# Minibinder variants against a Xanthomonadaceae copper(I)-binding protein

Target sequence: MKLPLASLLALLLAACQPTPQGAAGDGGHASGISVASPWLRETPPGAPVVGGFLTLQNPSSGDDRLLAVESALAQRIEIHAMRDEGGVARMRELADGLPLPGGATVELQPGGHHLMFIQPQRPLQAGEHVEATLVFERAGRVPVTFEVRPLSASGASPHH

Starting binder: DDDLDDIKVELRYDKEGRPSEIEITFKGERILLPLWYDEKYDVYMVPSGNMLTEKQLKGFLEYIKEYLKEYLKENQ

A model of the two together, with the target as the first chain:
Amino acid sequence: MKLPLASLLALLLAACQPTPQGAAGDGGHASGISVASPWLRETPPGAPVVGGFLTLQNPSSGDDRLLAVESALAQRIEIHAMRDEGGVARMRELADGLPLPGGATVELQPGGHHLMFIQPQRPLQAGEHVEATLVFERAGRVPVTFEVRPLSASGASPHH
Amino acid sequence: DDDLDDIKVELRYDKEGRPSEIEITFKGERILLPLWYDEKYDVYMVPSGNMLTEKQLKGFLEYIKEYLKEYLKENQ
């Protein structure tokens, strides 16, 4: 296999992927929140948390807010943002939820806003699907299915 | 032998002494990958989206180093 260094680093950074063909992501004025490309990263054994990522579009003129995420995978799911604290970027929970201004697209991606599934009930393998519900202040409850994606290169040494 | 001299994969630390970046030196190129720390759960997010403990992060560095060694062998 012949890869240039830039391509290798793209494999290691492959959390920012192109939108899959045929994925949901259409936002209309009559529609509630549009959800595109919901995914989780395959976990190493014993992972205390799992990152979750997706794109949200609020097609309406009114503001909304993602208040919570619910799933049988984890009893607690937190919505996180990146904050600059003394020149150091830190992940911090958005206890009041994630704002979705009218007409905006908000991306949840590595290095930015994201979900954290705390102490998942089971390890995740690529190709699995994880059902969840997004709870919005205005749009209400929206069912979603996260796809567990493989790493282009493993992010951790497995135990065993 | 020359493969080991051409590859460095090391952590860089912030002012508080915590890992903040992965430094990769490969064939004269130097690349910095950010790490994002969550102090509540004591984990680091890498750009691939994995959430790693410090132990798992160190394993991740070894994985990168081994991957780059294999890349050199295949691209002589």

All structures and outcomes described here were predicted computationally, and none was measured in an experiment.

## The charged edge and the pocket around binder residue 41

K40R was predicted to leave binding about the same, so the starting design remained the baseline. Binder Lys40 lay in a loop, paired with target Glu78 but near the like charge of Arg76. Arginine kept both relationships and also reached target Glu93, while binder Glu16 lost its salt bridge to target Arg90.

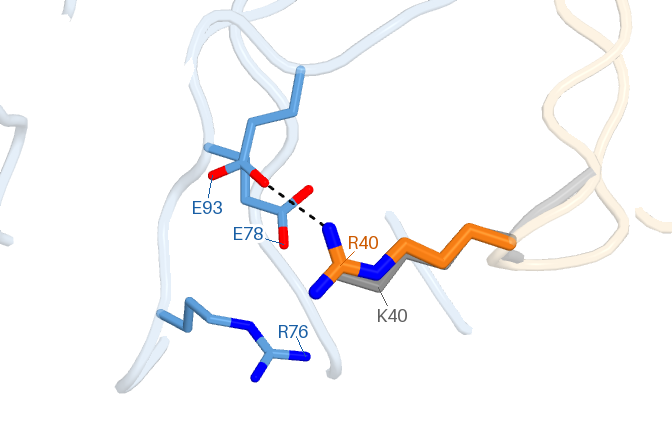
K40R, with the old side chain in gray, the new one in orange and target Arg76, Glu78 and Glu93 in blue. Dashes in these pictures mark polar contacts in a single prediction; only those that persist from model to model count as bonds in the text.

D14S was predicted to be tolerated, with no gain, and was not kept. Serine gave up this loop position's salt bridge to target Arg90, as did binder Glu16. Binder Glu39 paired with that arginine instead, which may have compensated.

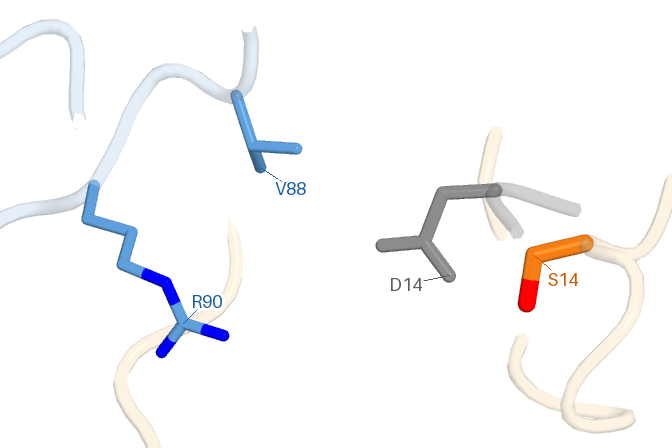
D14S beside target Val88 and Arg90.

For Y41K, the prediction was far worse binding, with no reliable bound structure. Binder Tyr41 had reached from a loop to lie against target Val49, Met116 and Ile118 while hydrogen-bonding to Glu78. Lysine could in principle pair with the glutamate, but was probably a poor substitute for a ring in these largely nonpolar surroundings.

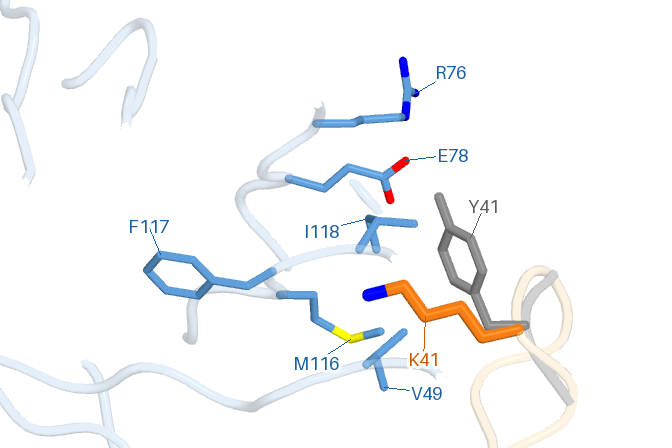
Y41K overlaid on the earlier pose, with target Val49, Arg76, Glu78, Met116, Phe117 and Ile118.

## The central strand, nearby loops and helix

The variant W36Y/S48K/Q56L/E74K was predicted to bind worse. On the binder's central strand, Tyr36 kept the tryptophan's contacts with target Met82, Met91 and Gly111 and added Ala89. Lys48 retained a backbone hydrogen bond to target Arg41 and touched Cys16. In the helix, Leu56 met target Ala47, while Lys74 had no lasting partner. Some binder contacts with the target's N-terminal leucines disappeared and others formed, leaving no obvious culprit.

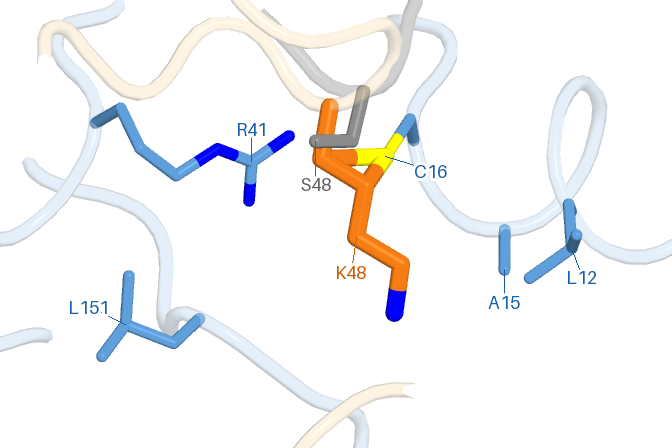
S48K with target Leu12, Ala15, Cys16, Arg41 and Leu151.

E16Y/Y41N/V43L/L68I was predicted to be severely damaging, and the binder could not be placed reliably. In the baseline, binder Glu16 had paired with target Arg90, Val43 had rested on Val49, and Leu68 on Leu8. Losing the Tyr41 ring was a plausible cause given Y41K, although the other mutations could have contributed.

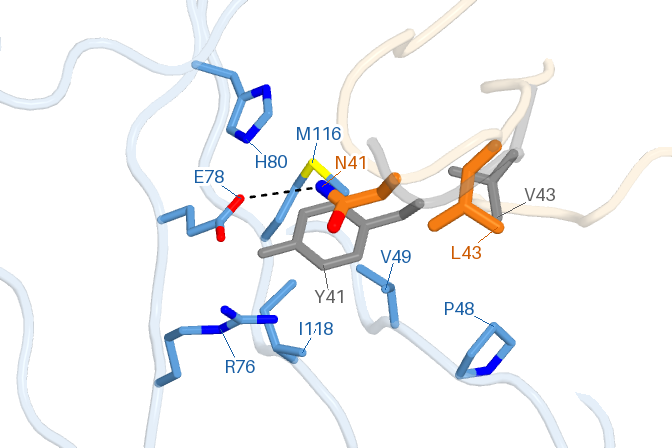
Y41N and V43L with target Pro48, Val49, Arg76, Glu78, His80, Met116 and Ile118.

On its own, Q56L was predicted to bind better, and it became the baseline. Binder Gln56 had only grazed the target loop from Pro44 to Ala47, whereas leucine settled against Pro44. A nonpolar side chain probably suited the proline ring better than an amide did. The gain came even though binder Asp38 lost its hydrogen bond to target His80.

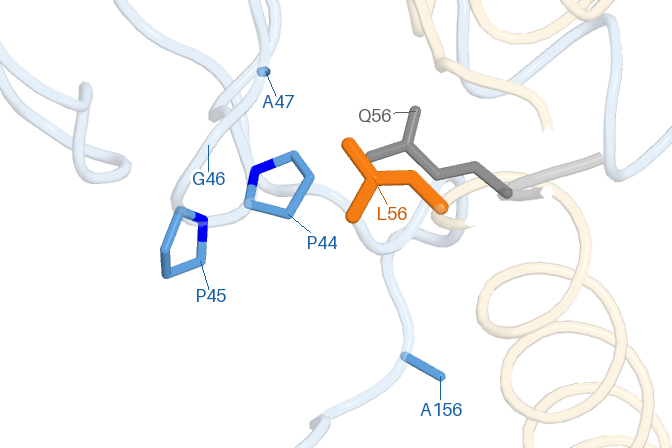
Q56L beside target Pro44, Pro45, Gly46, Ala47 and Ala156.

Predicted binding worsened with L33V/W36Y/S48Q. Binder Val33 still touched target Leu9, Tyr36 again added Ala89, and Gln48 reached Cys16 while keeping the backbone bond to Arg41. However, binder Leu56 came away from target Pro44. Like the earlier variant containing W36Y, this one also changed position 48, so the two effects could not be separated.

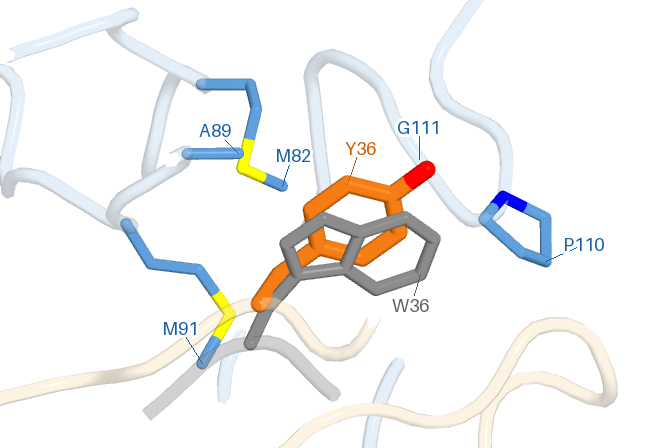
W36Y with target Met82, Ala89, Met91, Pro110 and Gly111.

## The binder helix and the target's terminal segments

F26Y/L52F/F60Y/E74K was predicted to be advantageous and was carried forward. Binder Phe60 had made no lasting contact, but Tyr60 lay against target Leu151 and hydrogen-bonded to the backbone of Ser152, a bond phenylalanine's side chain cannot form. The larger Phe52 rested on target Pro44, which leucine had only brushed. Tyr26 and Lys74 had no steady partners.

The pose also shifted: binder Ile31 left target Leu5 and Leu9, and binder Leu33 met Ala156 in the target's C-terminal tail. Engaging that tail may have helped, though no mutation could be credited alone.

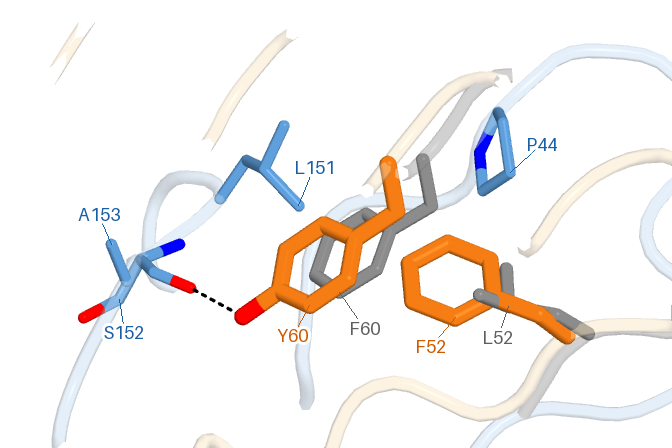
F60Y and L52F with target Pro44, Leu151, Ser152 and Ala153.

V46P/K55E/L72R was predicted to bind better and became the next baseline. Binder Pro46, like the valine before it, only skimmed target Pro110, and helix positions 55 and 72 had no steady contact before or after. Direct contacts therefore did not explain the gain. Elsewhere, binder Tyr26 and Leu68 closed on target Pro158 and binder Met51 reached Met91, perhaps because proline stiffened its loop or the new charges affected the helix.

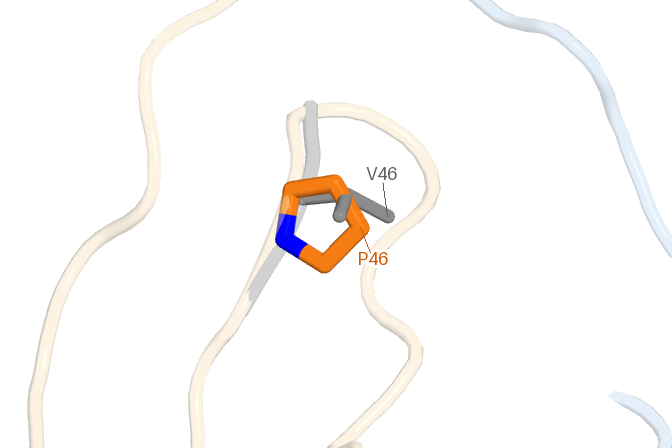
V46P, with no target residue near enough to be drawn.

With P46V/Y60F/E62K/R72L, binding was predicted to be much worse. Binder Phe60 lost the tyrosine's hold on target Leu151 and Ser152, and the restored Leu72 lay against target Leu8. Val46 and Lys62 had no stable partners. The pose moved, trading contacts with target Gly155, Ala156 and Pro158 for Leu5 and Leu9. This fitted a role for the Tyr60 hydroxyl in holding the tail, without isolating it.

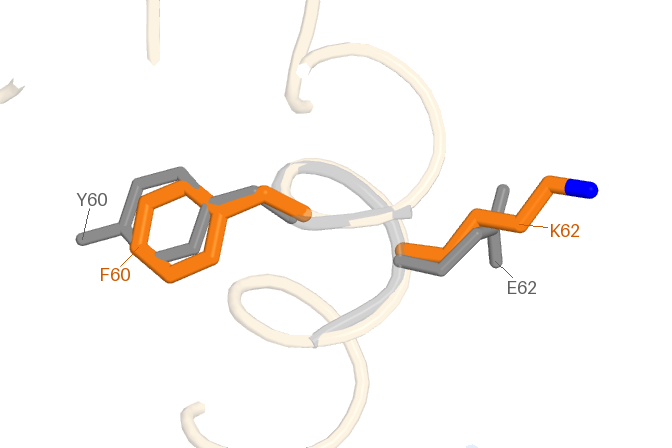
Y60F and E62K, with the old binder overlaid on the new pose and no target residue near enough to be drawn.

## The hydrophobic centre and its rim

M45S/N50W/L56V was predicted to be highly damaging and gave no dependable complex. Binder Met45 had reached from a strand to target Phe53, Met91 and Pro110. Binder Asn50 had hydrogen-bonded to the backbone of target Glu42, and Leu56 had covered Pro44 and Ala47. Shortening both nonpolar side chains and replacing a small polar one with a bulky ring probably disturbed several patches at once.

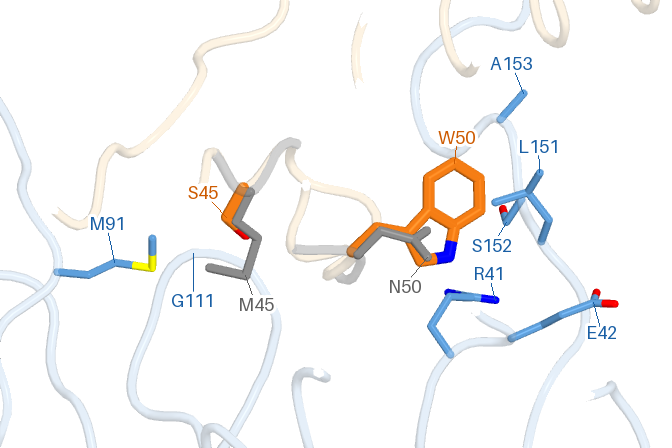
N50W and M45S overlaid on the earlier pose, with target Arg41, Glu42, Met91, Gly111, Leu151, Ser152 and Ala153.

E16L/E29M/D38K/Y71H was predicted to bind worse than the baseline. Binder Lys38 stayed against target Met91 and Met116 but lacked the aspartate's hydrogen bond to His80, and neighbouring binder Tyr37 lost its backbone pairing with target Met91. His71 gave up the tyrosine's packing and hydrogen bond at target Pro158. Met29 gained a contact with that proline, apparently too little to compensate, and Leu16 had no steady partner.

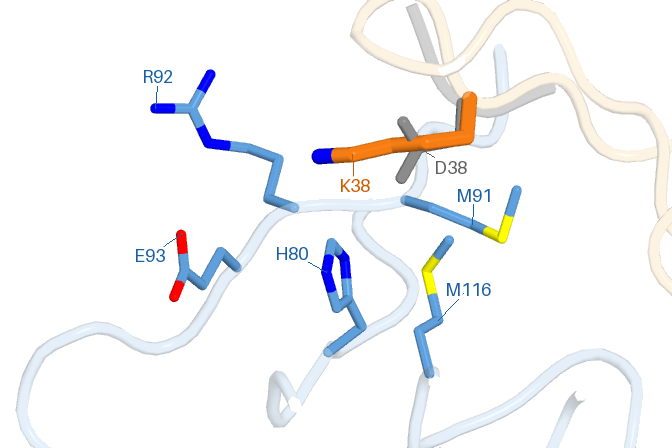
D38K with target His80, Met91, Arg92, Glu93 and Met116.

A large loss in binding was predicted for L33K/E39I/M45V. Binder Lys33 added a hydrogen bond to the backbone of target Gly155, but Ile39 could not keep the glutamate's salt bridge to target Arg92. Val45 no longer reached target Phe53, Met91 or Pro110. Together with the variant containing M45S, this suggested that position 45 needed methionine's length, though neither mutation was tested alone.

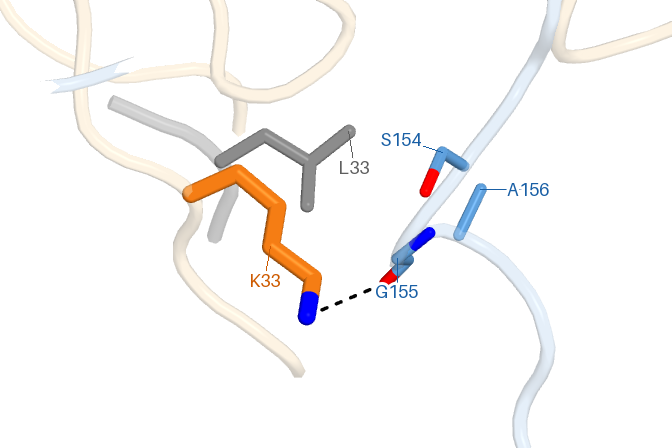
L33K beside target Ser154, Gly155 and Ala156.

## The tail-facing surface and adjoining loops

The single mutation I24T was predicted to bind far worse. Binder Ile24, on a strand, had rested against target Ala156. With threonine the pose changed: residue 24 met target Leu9, and binder Tyr26 moved from Pro158 to Leu5 and Leu8. The smaller, more polar side chain probably weakened the nonpolar surface that held the target's tail.

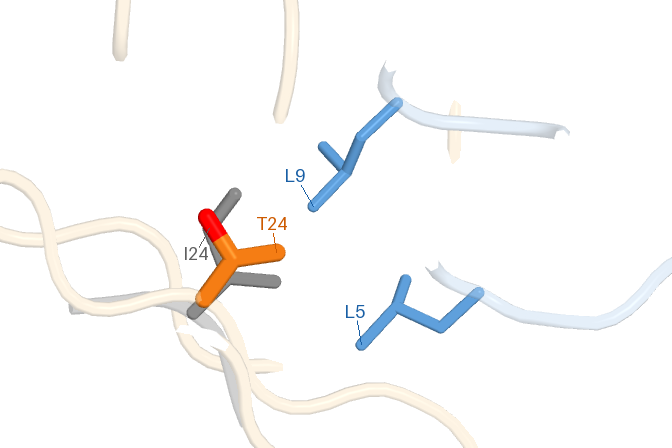
I24T, with the old binder overlaid on the new pose, beside target Leu5 and Leu9.

P47Q/L56E/L68F was predicted to be damaging. Binder Gln47 gained a contact with target Gly155. Glu56 still touched target Pro44 but lost Ala47, and brought a charge to a nonpolar loop. Phe68 did not keep the leucine's contact with target Pro158, which binder Tyr26 also left. Either patch could have accounted for the decline.

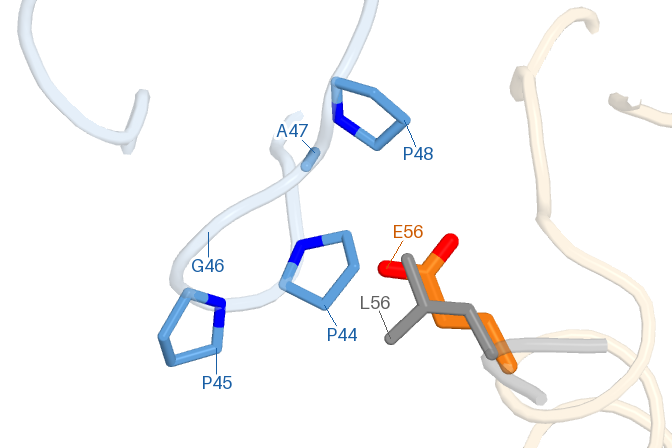
L56E beside the target loop from Pro44 to Pro48.

The variant W36L/S48D/Y71A was predicted to bind much worse. Binder Leu36 kept target Met82 and Gly111, exchanging Pro110 for Ala89 and Met91, and Asp48 gained a hydrogen bond to target Ser152. Alanine at 71 removed the ring and hydroxyl that had engaged target Pro158. The pose shifted from the tail toward the target's N-terminal leucines, much as with I24T, which may have outweighed the local gains.

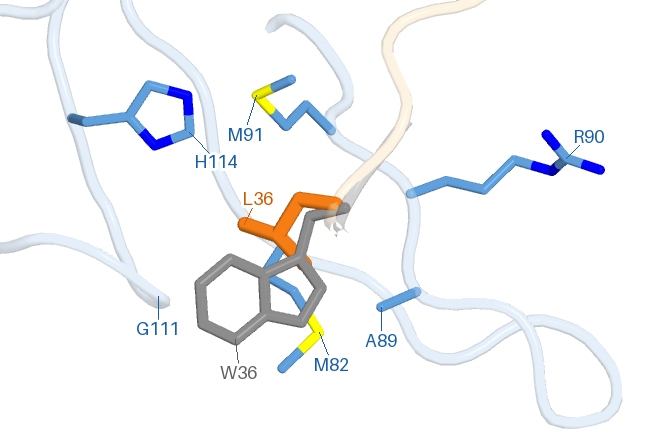
W36L, with the old binder overlaid on the new pose, among target Met82, Ala89, Arg90, Met91, Gly111 and His114.

M51L was predicted to be tolerated but no better, and the baseline stayed as it was. At this binder loop position, leucine kept the contacts with target Val49 and Met91 and swapped Gly51 and His114 for Val50 and Met116. The site appeared to accept either of these similarly sized nonpolar side chains.

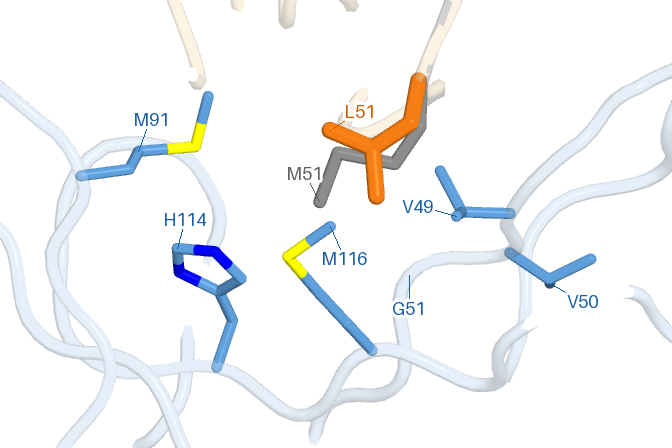
M51L among target Val49, Val50, Gly51, Met91, His114 and Met116.

## What the target favors

The best design carried F26Y/V46P/L52F/K55E/Q56L/F60Y/L72R/E74K. It was predicted to bind far better than the starting binder, with a confidently modelled interface.

Final binder: DDDLDDIKVELRYDKEGRPSEIEITYKGERILLPLWYDEKYDVYMPPSGNMFTEELLKGYLEYIKEYLKEYRKKNQ

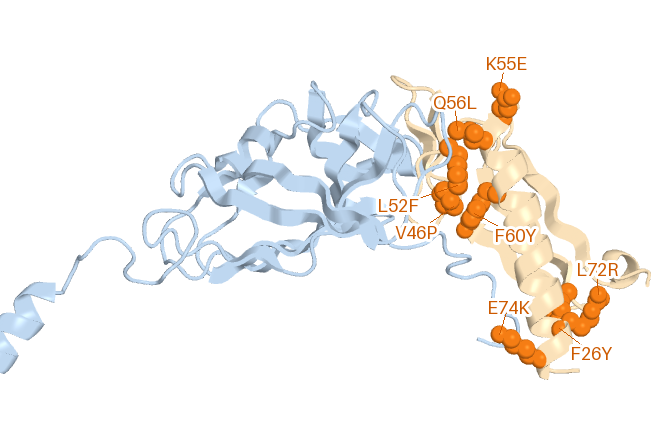
The whole final complex, with the target in pale blue, the binder in pale orange and side chains that differ from the start as orange spheres.

At the centre, the predictions favored binder Tyr41, with its ring against target Val49, Met116 and Ile118 and its hydroxyl on Glu78. They also favored a nonpolar residue at binder position 56, where leucine covered target Pro44 and Ala47, and accepted methionine or leucine at 51. Less direct evidence from combined mutations supported keeping the long Met45 against target Phe53, Trp36 against Met82, and Asp38 bonded to His80, alongside the backbone pairing of binder Tyr37 with target Met91.

Along the target's tail, from Leu151 to Pro158, the predictions favored nonpolar binder residues at 24 and 68, and tyrosines at 60 and 71 that could both pack and hydrogen-bond to the backbone. Of these positions, only 24 was tested alone.

The changes to avoid, according to the predictions, were removing the ring at binder position 41, putting a small polar residue at 24 and probably shortening 45. Variants whose pose traded the tail for the target's N-terminal leucines were all predicted to bind far worse, and adjusting peripheral salt bridges through binder positions 14 and 40 brought no predicted benefit.